A methionine stands out from a helix of the UPF0235 protein BB934_13985, from Alphaproteobacteria, its long, flexible side chain flanked by glycines and alanines. This helix and the neighbouring loops form the site for a nanobody. All structures and binding outcomes here are computed estimates, and none has been measured.

Target: METSAWRVRPDGLEVRVRVTPRGGRDAIDGVETLSDGRPVLKVRVRAVPEDGAANEGVRRLLAKALKVPASAVSLEAGATARLKIFSISGEGGMLAAALAKLTGRESP

Starting nanobody: EVQLVESGGGLVQPGGSLRLSCAASDYTDSIDITGWYRQAPGKGREFVAAIFSDGITVYADSVKGRFTISRDNSKNTVYLQMNSLRAEDTAVYYCAAVLKENYLPAYWGQGTQVTVSS

Structure prediction before any mutation:
Amino acid sequence: METSAWRVRPDGLEVRVRVTPRGGRDAIDGVETLSDGRPVLKVRVRAVPEDGAANEGVRRLLAKALKVPASAVSLEAGATARLKIFSISGEGGMLAAALAKLTGRESP
Amino acid sequence: EVQLVESGGGLVQPGGSLRLSCAASDYTDSIDITGWYRQAPGKGREFVAAIFSDGITVYADSVKGRFTISRDNSKNTVYLQMNSLRAEDTAVYYCAAVLKENYLPAYWGQGTQVTVSS
């Protein structure tokens, strides 16, 4: 089983995200395991299901949750897919610890 | 700016214990996460444990059950109690912190050497 939805990098953190548009509010809902065994960070955004709006909603949500500037969060892959990869600049271990706390998971 | 000073490293036999300390220079009410990292020769820096301002703790799997992170707010100090030490715990241990206001940048201490050898 994949052990984490996120991976520490030398320059920050990489996170695999499953996005639900029109979620009523912006929230990180926790981690779920996909049918292929990969964990993903579940997020909801108020943005309409248009890819650009949803991507911007997730970027702002992650930046707020991890207390980094929005410019520190970049979409790396999955611009038009339900599964997306975001990178967050910073100290990756601290960012991972923050996500672990927010989701009730332990940091790798 | 936050300055962190580690102390408490040393030489210990396998199975022994050490307590590391990380003192903040001026205040701790602005710090949200204080953590310990370690780096063995020839390896990358590895997360060990963190404590949040609300008291929640997070541990790496490799130290869970052996190490305990704690904080004494009256002394502006975070501790890492290391029990049942093994040779693979040999490393320079670094304290790091990020602020409540924003997690960029992280602040680092200079490191303290822990050596586990018979």

Numbering is sequential along each chain, with no antibody scheme. At the start, binder I33 and V98 rest against that methionine, target M94, while binder F52 covers target A97, A98 and K101. Binder Y103 lies against target L66, K67 and L95, and binder D32 forms a salt bridge with target K67. Every replacement is made in the binder's best version so far, the working design.

In trial 1, the I33S/D54Q/K100Y/Y103F variant is predicted to bind the target far worse. The original residues supply packing against target M94, a salt bridge to target K101 and two backbone hydrogen bonds to target K67. No reliable complex emerges for the variant, so the loss cannot be traced to any one contact.

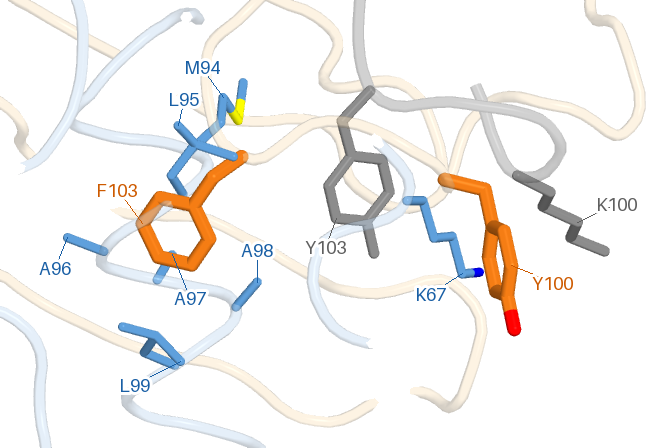
Y103F and K100Y laid onto the earlier pose near target K67, M94 and L95, with old side chains gray, new ones orange and target residues blue. These views use one predicted model apiece and draw its polar contacts as dashes; the text goes by what most predictions agree on, which may be fewer bonds.

With F52Q, in trial 2, the computed verdict is impaired binding. Glutamine keeps contact with target A97 and K101 and hydrogen-bonds to the A97 backbone, but lets go of A98. The new bond probably does not repay the loss of nonpolar cover over the alanines.

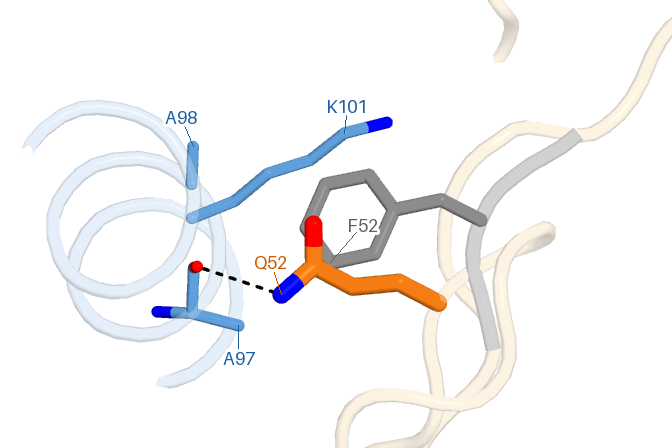
F52Q beside target A97, A98 and K101.

Introducing I33L/D54Y/Y59G/L104E in trial 3 is expected to lower binding sharply. These replacements remove the charge paired with target K101 and put a carboxylate where leucine meets target P69. Either could be costly, but the variant cannot be placed with confidence, and the starting sequence remains the working design.

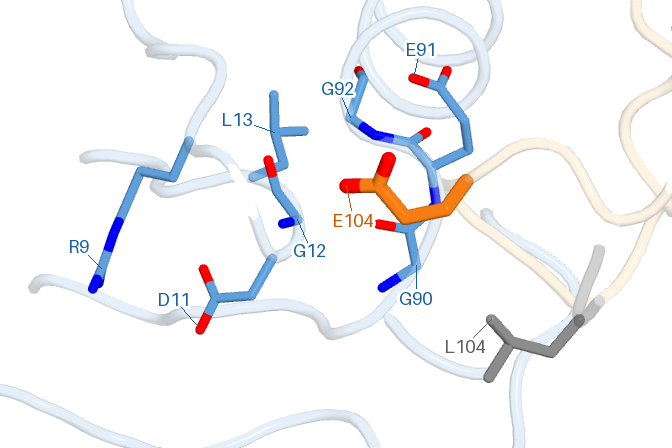
L104E laid onto the earlier pose near target R9, G90 and E91.

For I56T, in trial 4, the model expects binding to rise. Threonine, smaller and more polar, leans on target K101 as isoleucine does, while binder V58 loses touch with target S107. These contacts do not explain the gain. I56T is carried forward.

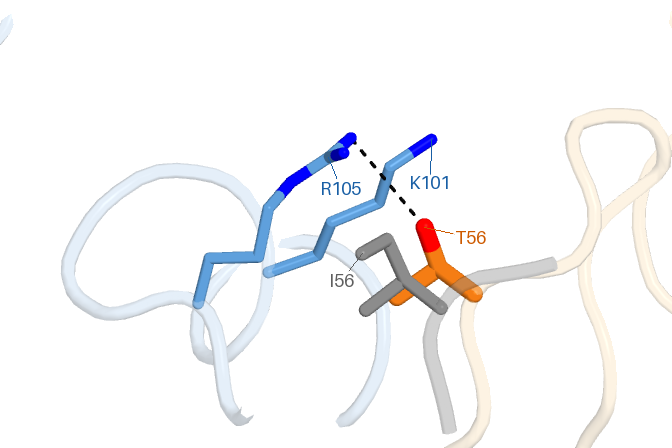
I56T beside target K101 and R105.

Next to the working design, the L104G variant of trial 5 is predicted to bind worse. Leucine lies against target P69 and S89, whereas glycine only grazes target V68, G90 and E91. Lost packing, perhaps with a looser CDR3 loop, is the likely cost.

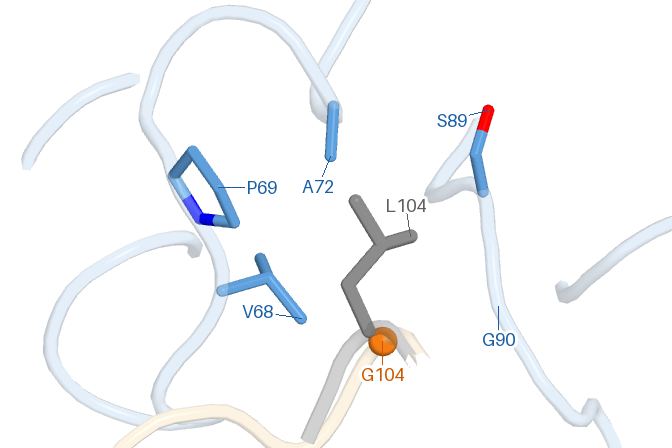
L104G near target V68, P69 and S89.

Should F52V/A96V/K100R/L104V be adopted, as in trial 6, the target is expected to be held more tightly. Binder V96 packs against target M94, which alanine scarcely reaches, and binder V104 meets target V68 and P69. Binder V52 retains target A97 and K101, while binder I33 gains target A97 and A98. Binder R100 makes a backbone hydrogen bond to target K67. A closer nonpolar fit is plausible, although no single replacement can take the credit. All four enter the working design.

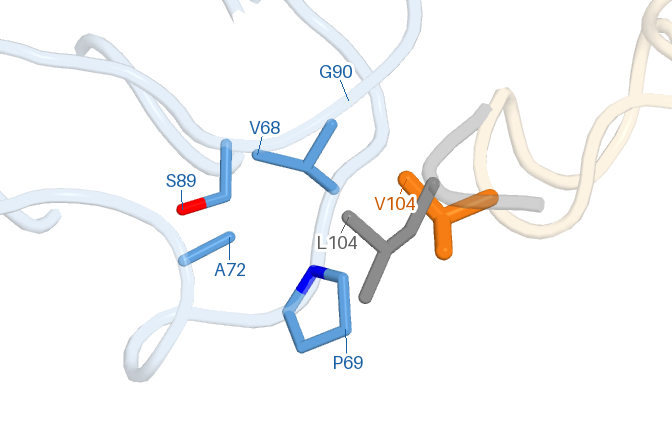
L104V near target V68, P69 and S89.

In trial 7, the V104Q variant is predicted to bind about as well. Glutamine keeps target V68 and trades packing on target P69 for a hydrogen bond to the backbone of target S89. The exchange appears even, and valine stays.

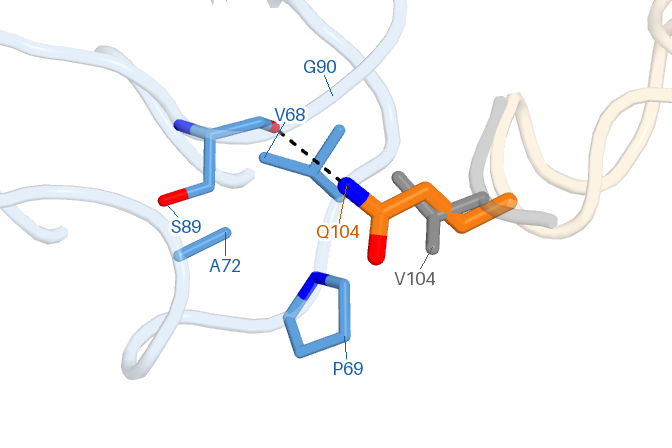
V104Q near target V68, P69 and S89.

If A106Y is introduced, as in trial 8, the modelled result is weaker binding. Alanine hardly reaches target E91, while tyrosine contacts target G90, E91 and M94 and bonds to the E91 backbone. Binder V104, however, loses target V68 and P69, suggesting that the ring makes room for itself at its neighbour's expense.

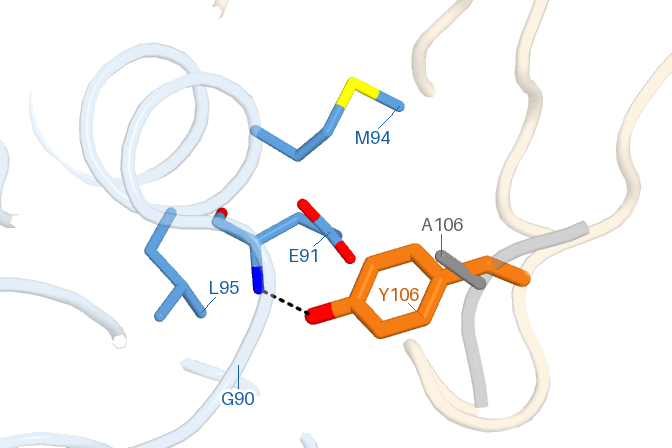
A106Y beside target G90, E91 and M94.

Introducing I33Y in trial 9 is predicted to lower binding greatly. Isoleucine fits among target M94, A97 and A98, and with tyrosine no dependable arrangement is found. The ring is probably too large for this space against the helix.

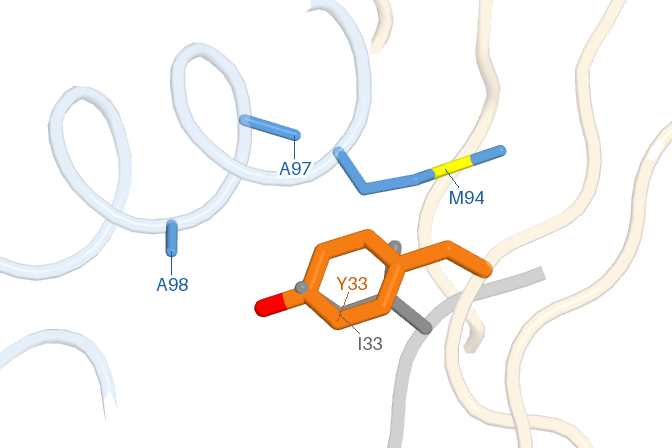
I33Y with target M94, A97 and A98.

For D54E/G55S/T56Y/R100K, in trial 10, the model expects binding to fall. Binder Y56 adds contact with target K101 and a hydrogen bond to the backbone of target A100, and binder K100 keeps the bond to target K67. Yet binder E54 loses aspartate's contact with target K101, and binder I33 loses target A97. The losses may outweigh the gains, though the replacements cannot be judged separately.

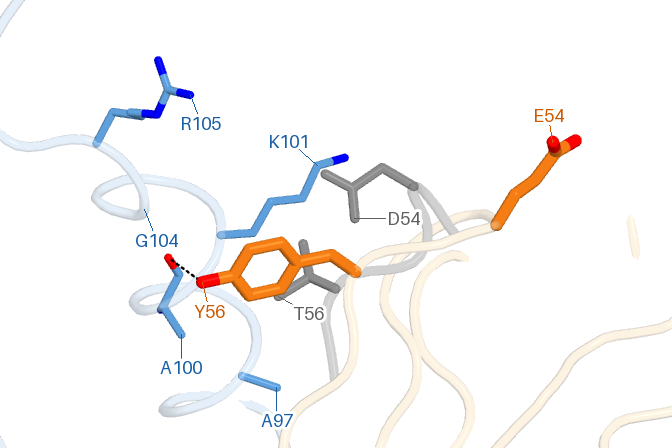
T56Y and D54E near target A97, A100 and K101.

Compared with the working design, the V98R variant of trial 11 has weaker predicted binding. Arginine still touches target M94, but target K67 loses both its salt bridge to binder D32 and its backbone bond to binder Y103. A long, positive side chain near that lysine may unsettle the arrangement.

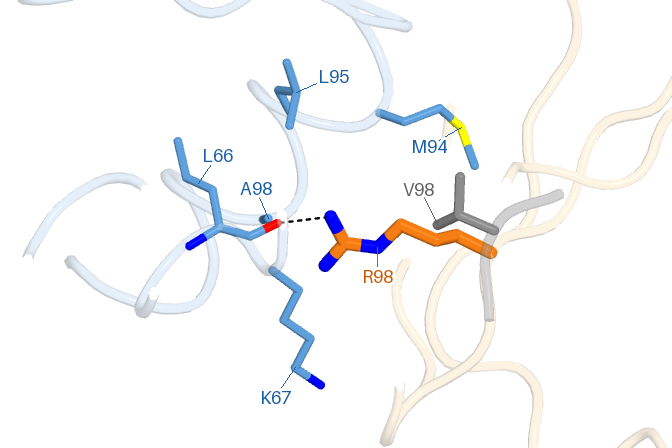
V98R near target L66, K67 and M94.

With I33L/V58F/V98T/E101N, in trial 12, the target is expected to be held far more weakly. Three of the replaced residues are branched, nonpolar partners of target M94, A97 or A98. Changing their shape or polarity may spoil the fit, but the complex is too uncertain to show how.

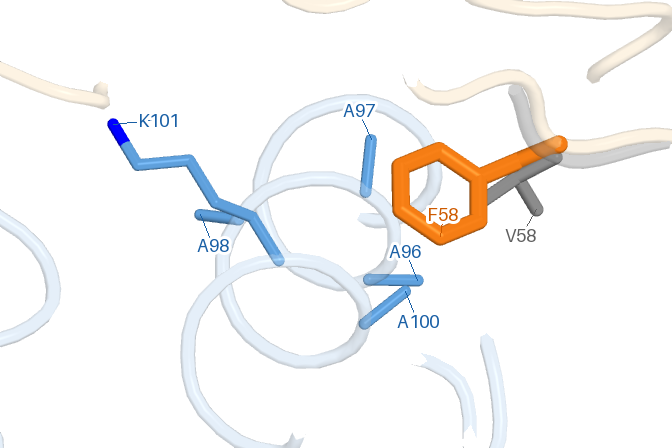
V58F laid onto the earlier pose near target A96, A97 and A100.

In trial 13, the I33L/T56I/R100K/V104Q variant is predicted to bind far worse. Binder L33 keeps target M94, A97 and A98, binder I56 adds target E106, and binder D54 loses target K101. So large a drop is not evident from the contacts. V104Q is neutral alone, which casts suspicion on the other replacements or their combination.

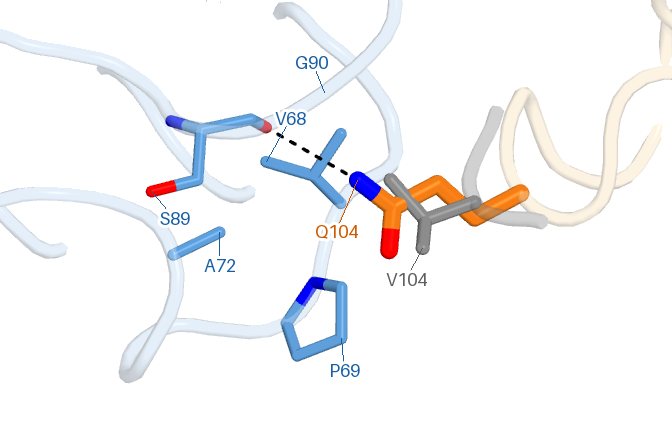
V104Q with target V68, P69, S89 and G90.

When V96F is introduced in trial 14, the computed verdict is severe impairment. Phenylalanine still meets target M94, but binder Y37 loses that methionine and binder V104 loses target V68 and P69. The ring seems to overfill a space that accommodates alanine or valine.

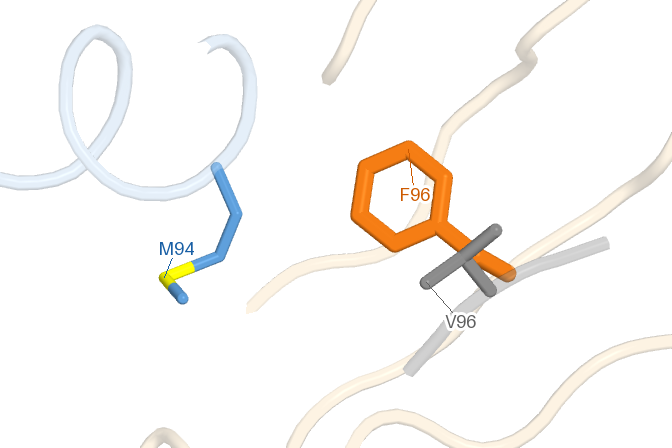
V96F beside target M94.

Introducing V52D in trial 15 is expected to lower binding steeply. Valine covers target A97 and K101, whereas aspartate merely brushes the lysine. Binder D54 gains a salt bridge to target K101, evidently too little compensation. Together with F52Q, this suggests that position 52 needs a nonpolar surface, even beside a positive charge.

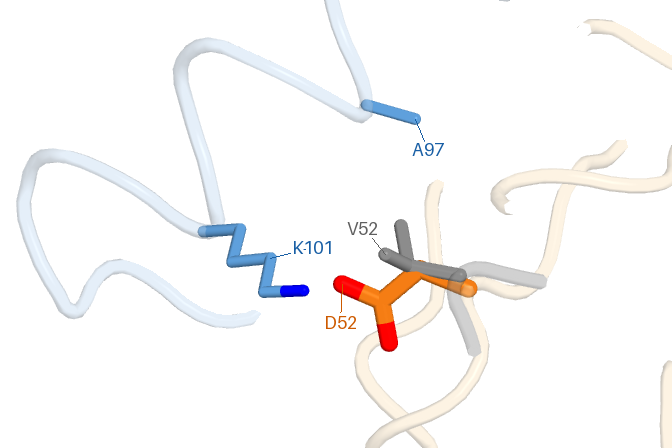
V52D beside target A97 and K101.

For D32N/T56W/V58F/Y103P, in trial 16, the model expects binding to fall a long way. Asparagine removes the charge that pairs with target K67, and proline lacks both the ring of tyrosine and its backbone NH. Two large aromatics also replace small residues facing target A97 and A100. Without a trustworthy structure, each remains only a possible cause.

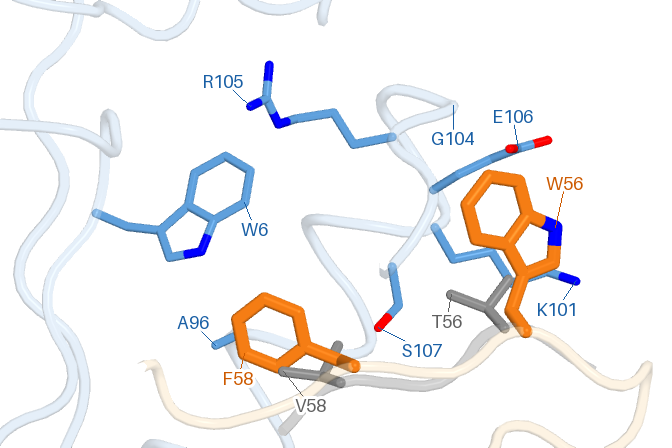
T56W and V58F near target W6, A96 and K101.

Next to the working design, the V58A variant of trial 17 is predicted to bind equally well. Alanine touches target A97 just as valine does, so a methyl group appears sufficient here. The working design keeps valine.

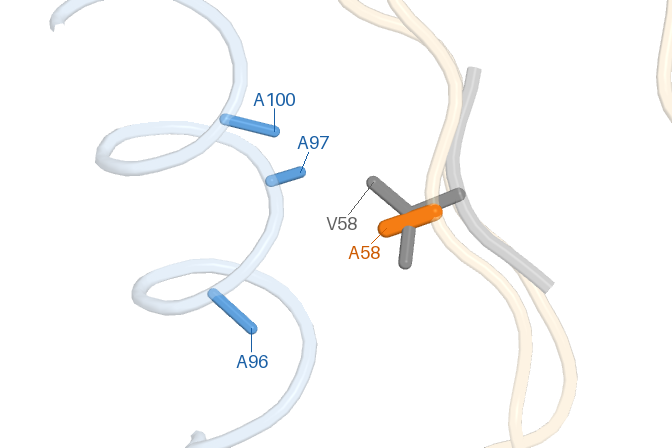
V58A near target A96, A97 and A100.

Should I33L/G35I/N102Q/Y103K be adopted, as in trial 18, the modelled hold on the target is far weaker. Binder Y103 lies against target L66, K67, L95 and A98, while lysine only skims target K67 and M94. The nanobody shifts, binder D32 loses its salt bridge, and binder Y37 leaves target G93 and M94. Loss of the ring probably contributes, although it is not tested alone.

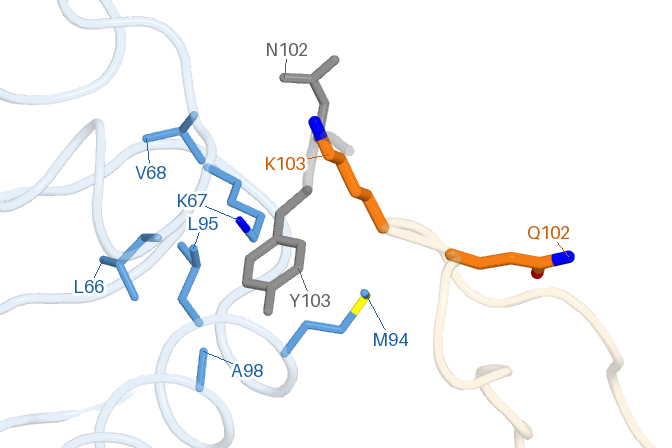
Y103K and N102Q near target L66, K67, M94 and L95.

In trial 19, the V96I/R100S/N102L/Y103Q variant is predicted to bind much worse. Binder S100 and Q103 preserve the backbone bonds to target K67, but glutamine gives up tyrosine's packing and rests on target V68 instead. Binder D32 and V104 also lose their partners. Backbone bonds alone seem unable to secure this part of the interface.

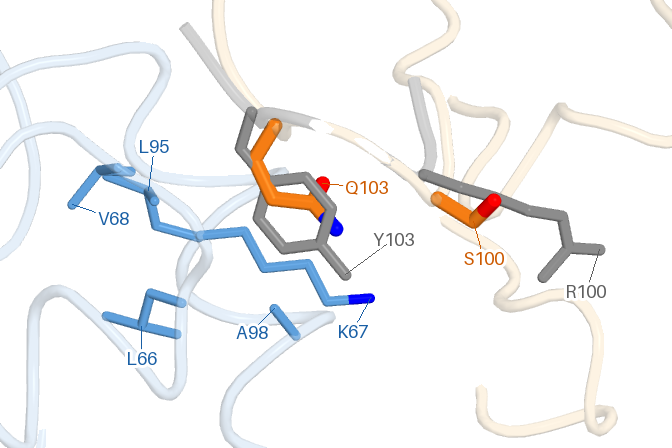
Y103Q and R100S near target L66, K67, V68 and L95.

The best design overall is that of trial 6, which carries F52V/I56T/A96V/K100R/L104V and is predicted to bind far better than the starting nanobody.

Final nanobody: EVQLVESGGGLVQPGGSLRLSCAASDYTDSIDITGWYRQAPGKGREFVAAIVSDGTTVYADSVKGRFTISRDNSKNTVYLQMNSLRAEDTAVYYCVAVLRENYVPAYWGQGTQVTVSS

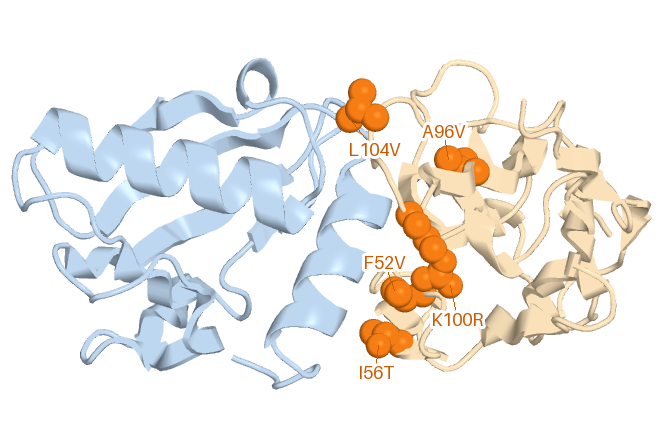
The whole final complex, with the target pale blue, the binder pale orange and side chains that differ from the start as orange spheres.

The predictions favor a binder that surrounds target M94 with medium-sized nonpolar side chains, namely I33, V96 and V98, supported by framework Y37. Further along the helix, they favor a nonpolar residue at binder position 52 and threonine over isoleucine at 56, while 58 accepts valine or alanine. Around target K67, the preferred designs retain the negative charge of binder D32 and the ring and backbone bond of binder Y103, although neither residue is varied alone. Binder position 104 appears to need a side chain that reaches the target loop at V68 and P69, and valine and glutamine serve equally.

The changes to avoid in the binder are aromatic bulk at 33, 96 or 106, glutamine or aspartate at 52, arginine at 98 and glycine at 104. Even leucine at 33 deserves caution, since every combination containing it is predicted to bind far worse. On this surface, a larger side chain often keeps or adds contacts of its own while its neighbours lose theirs.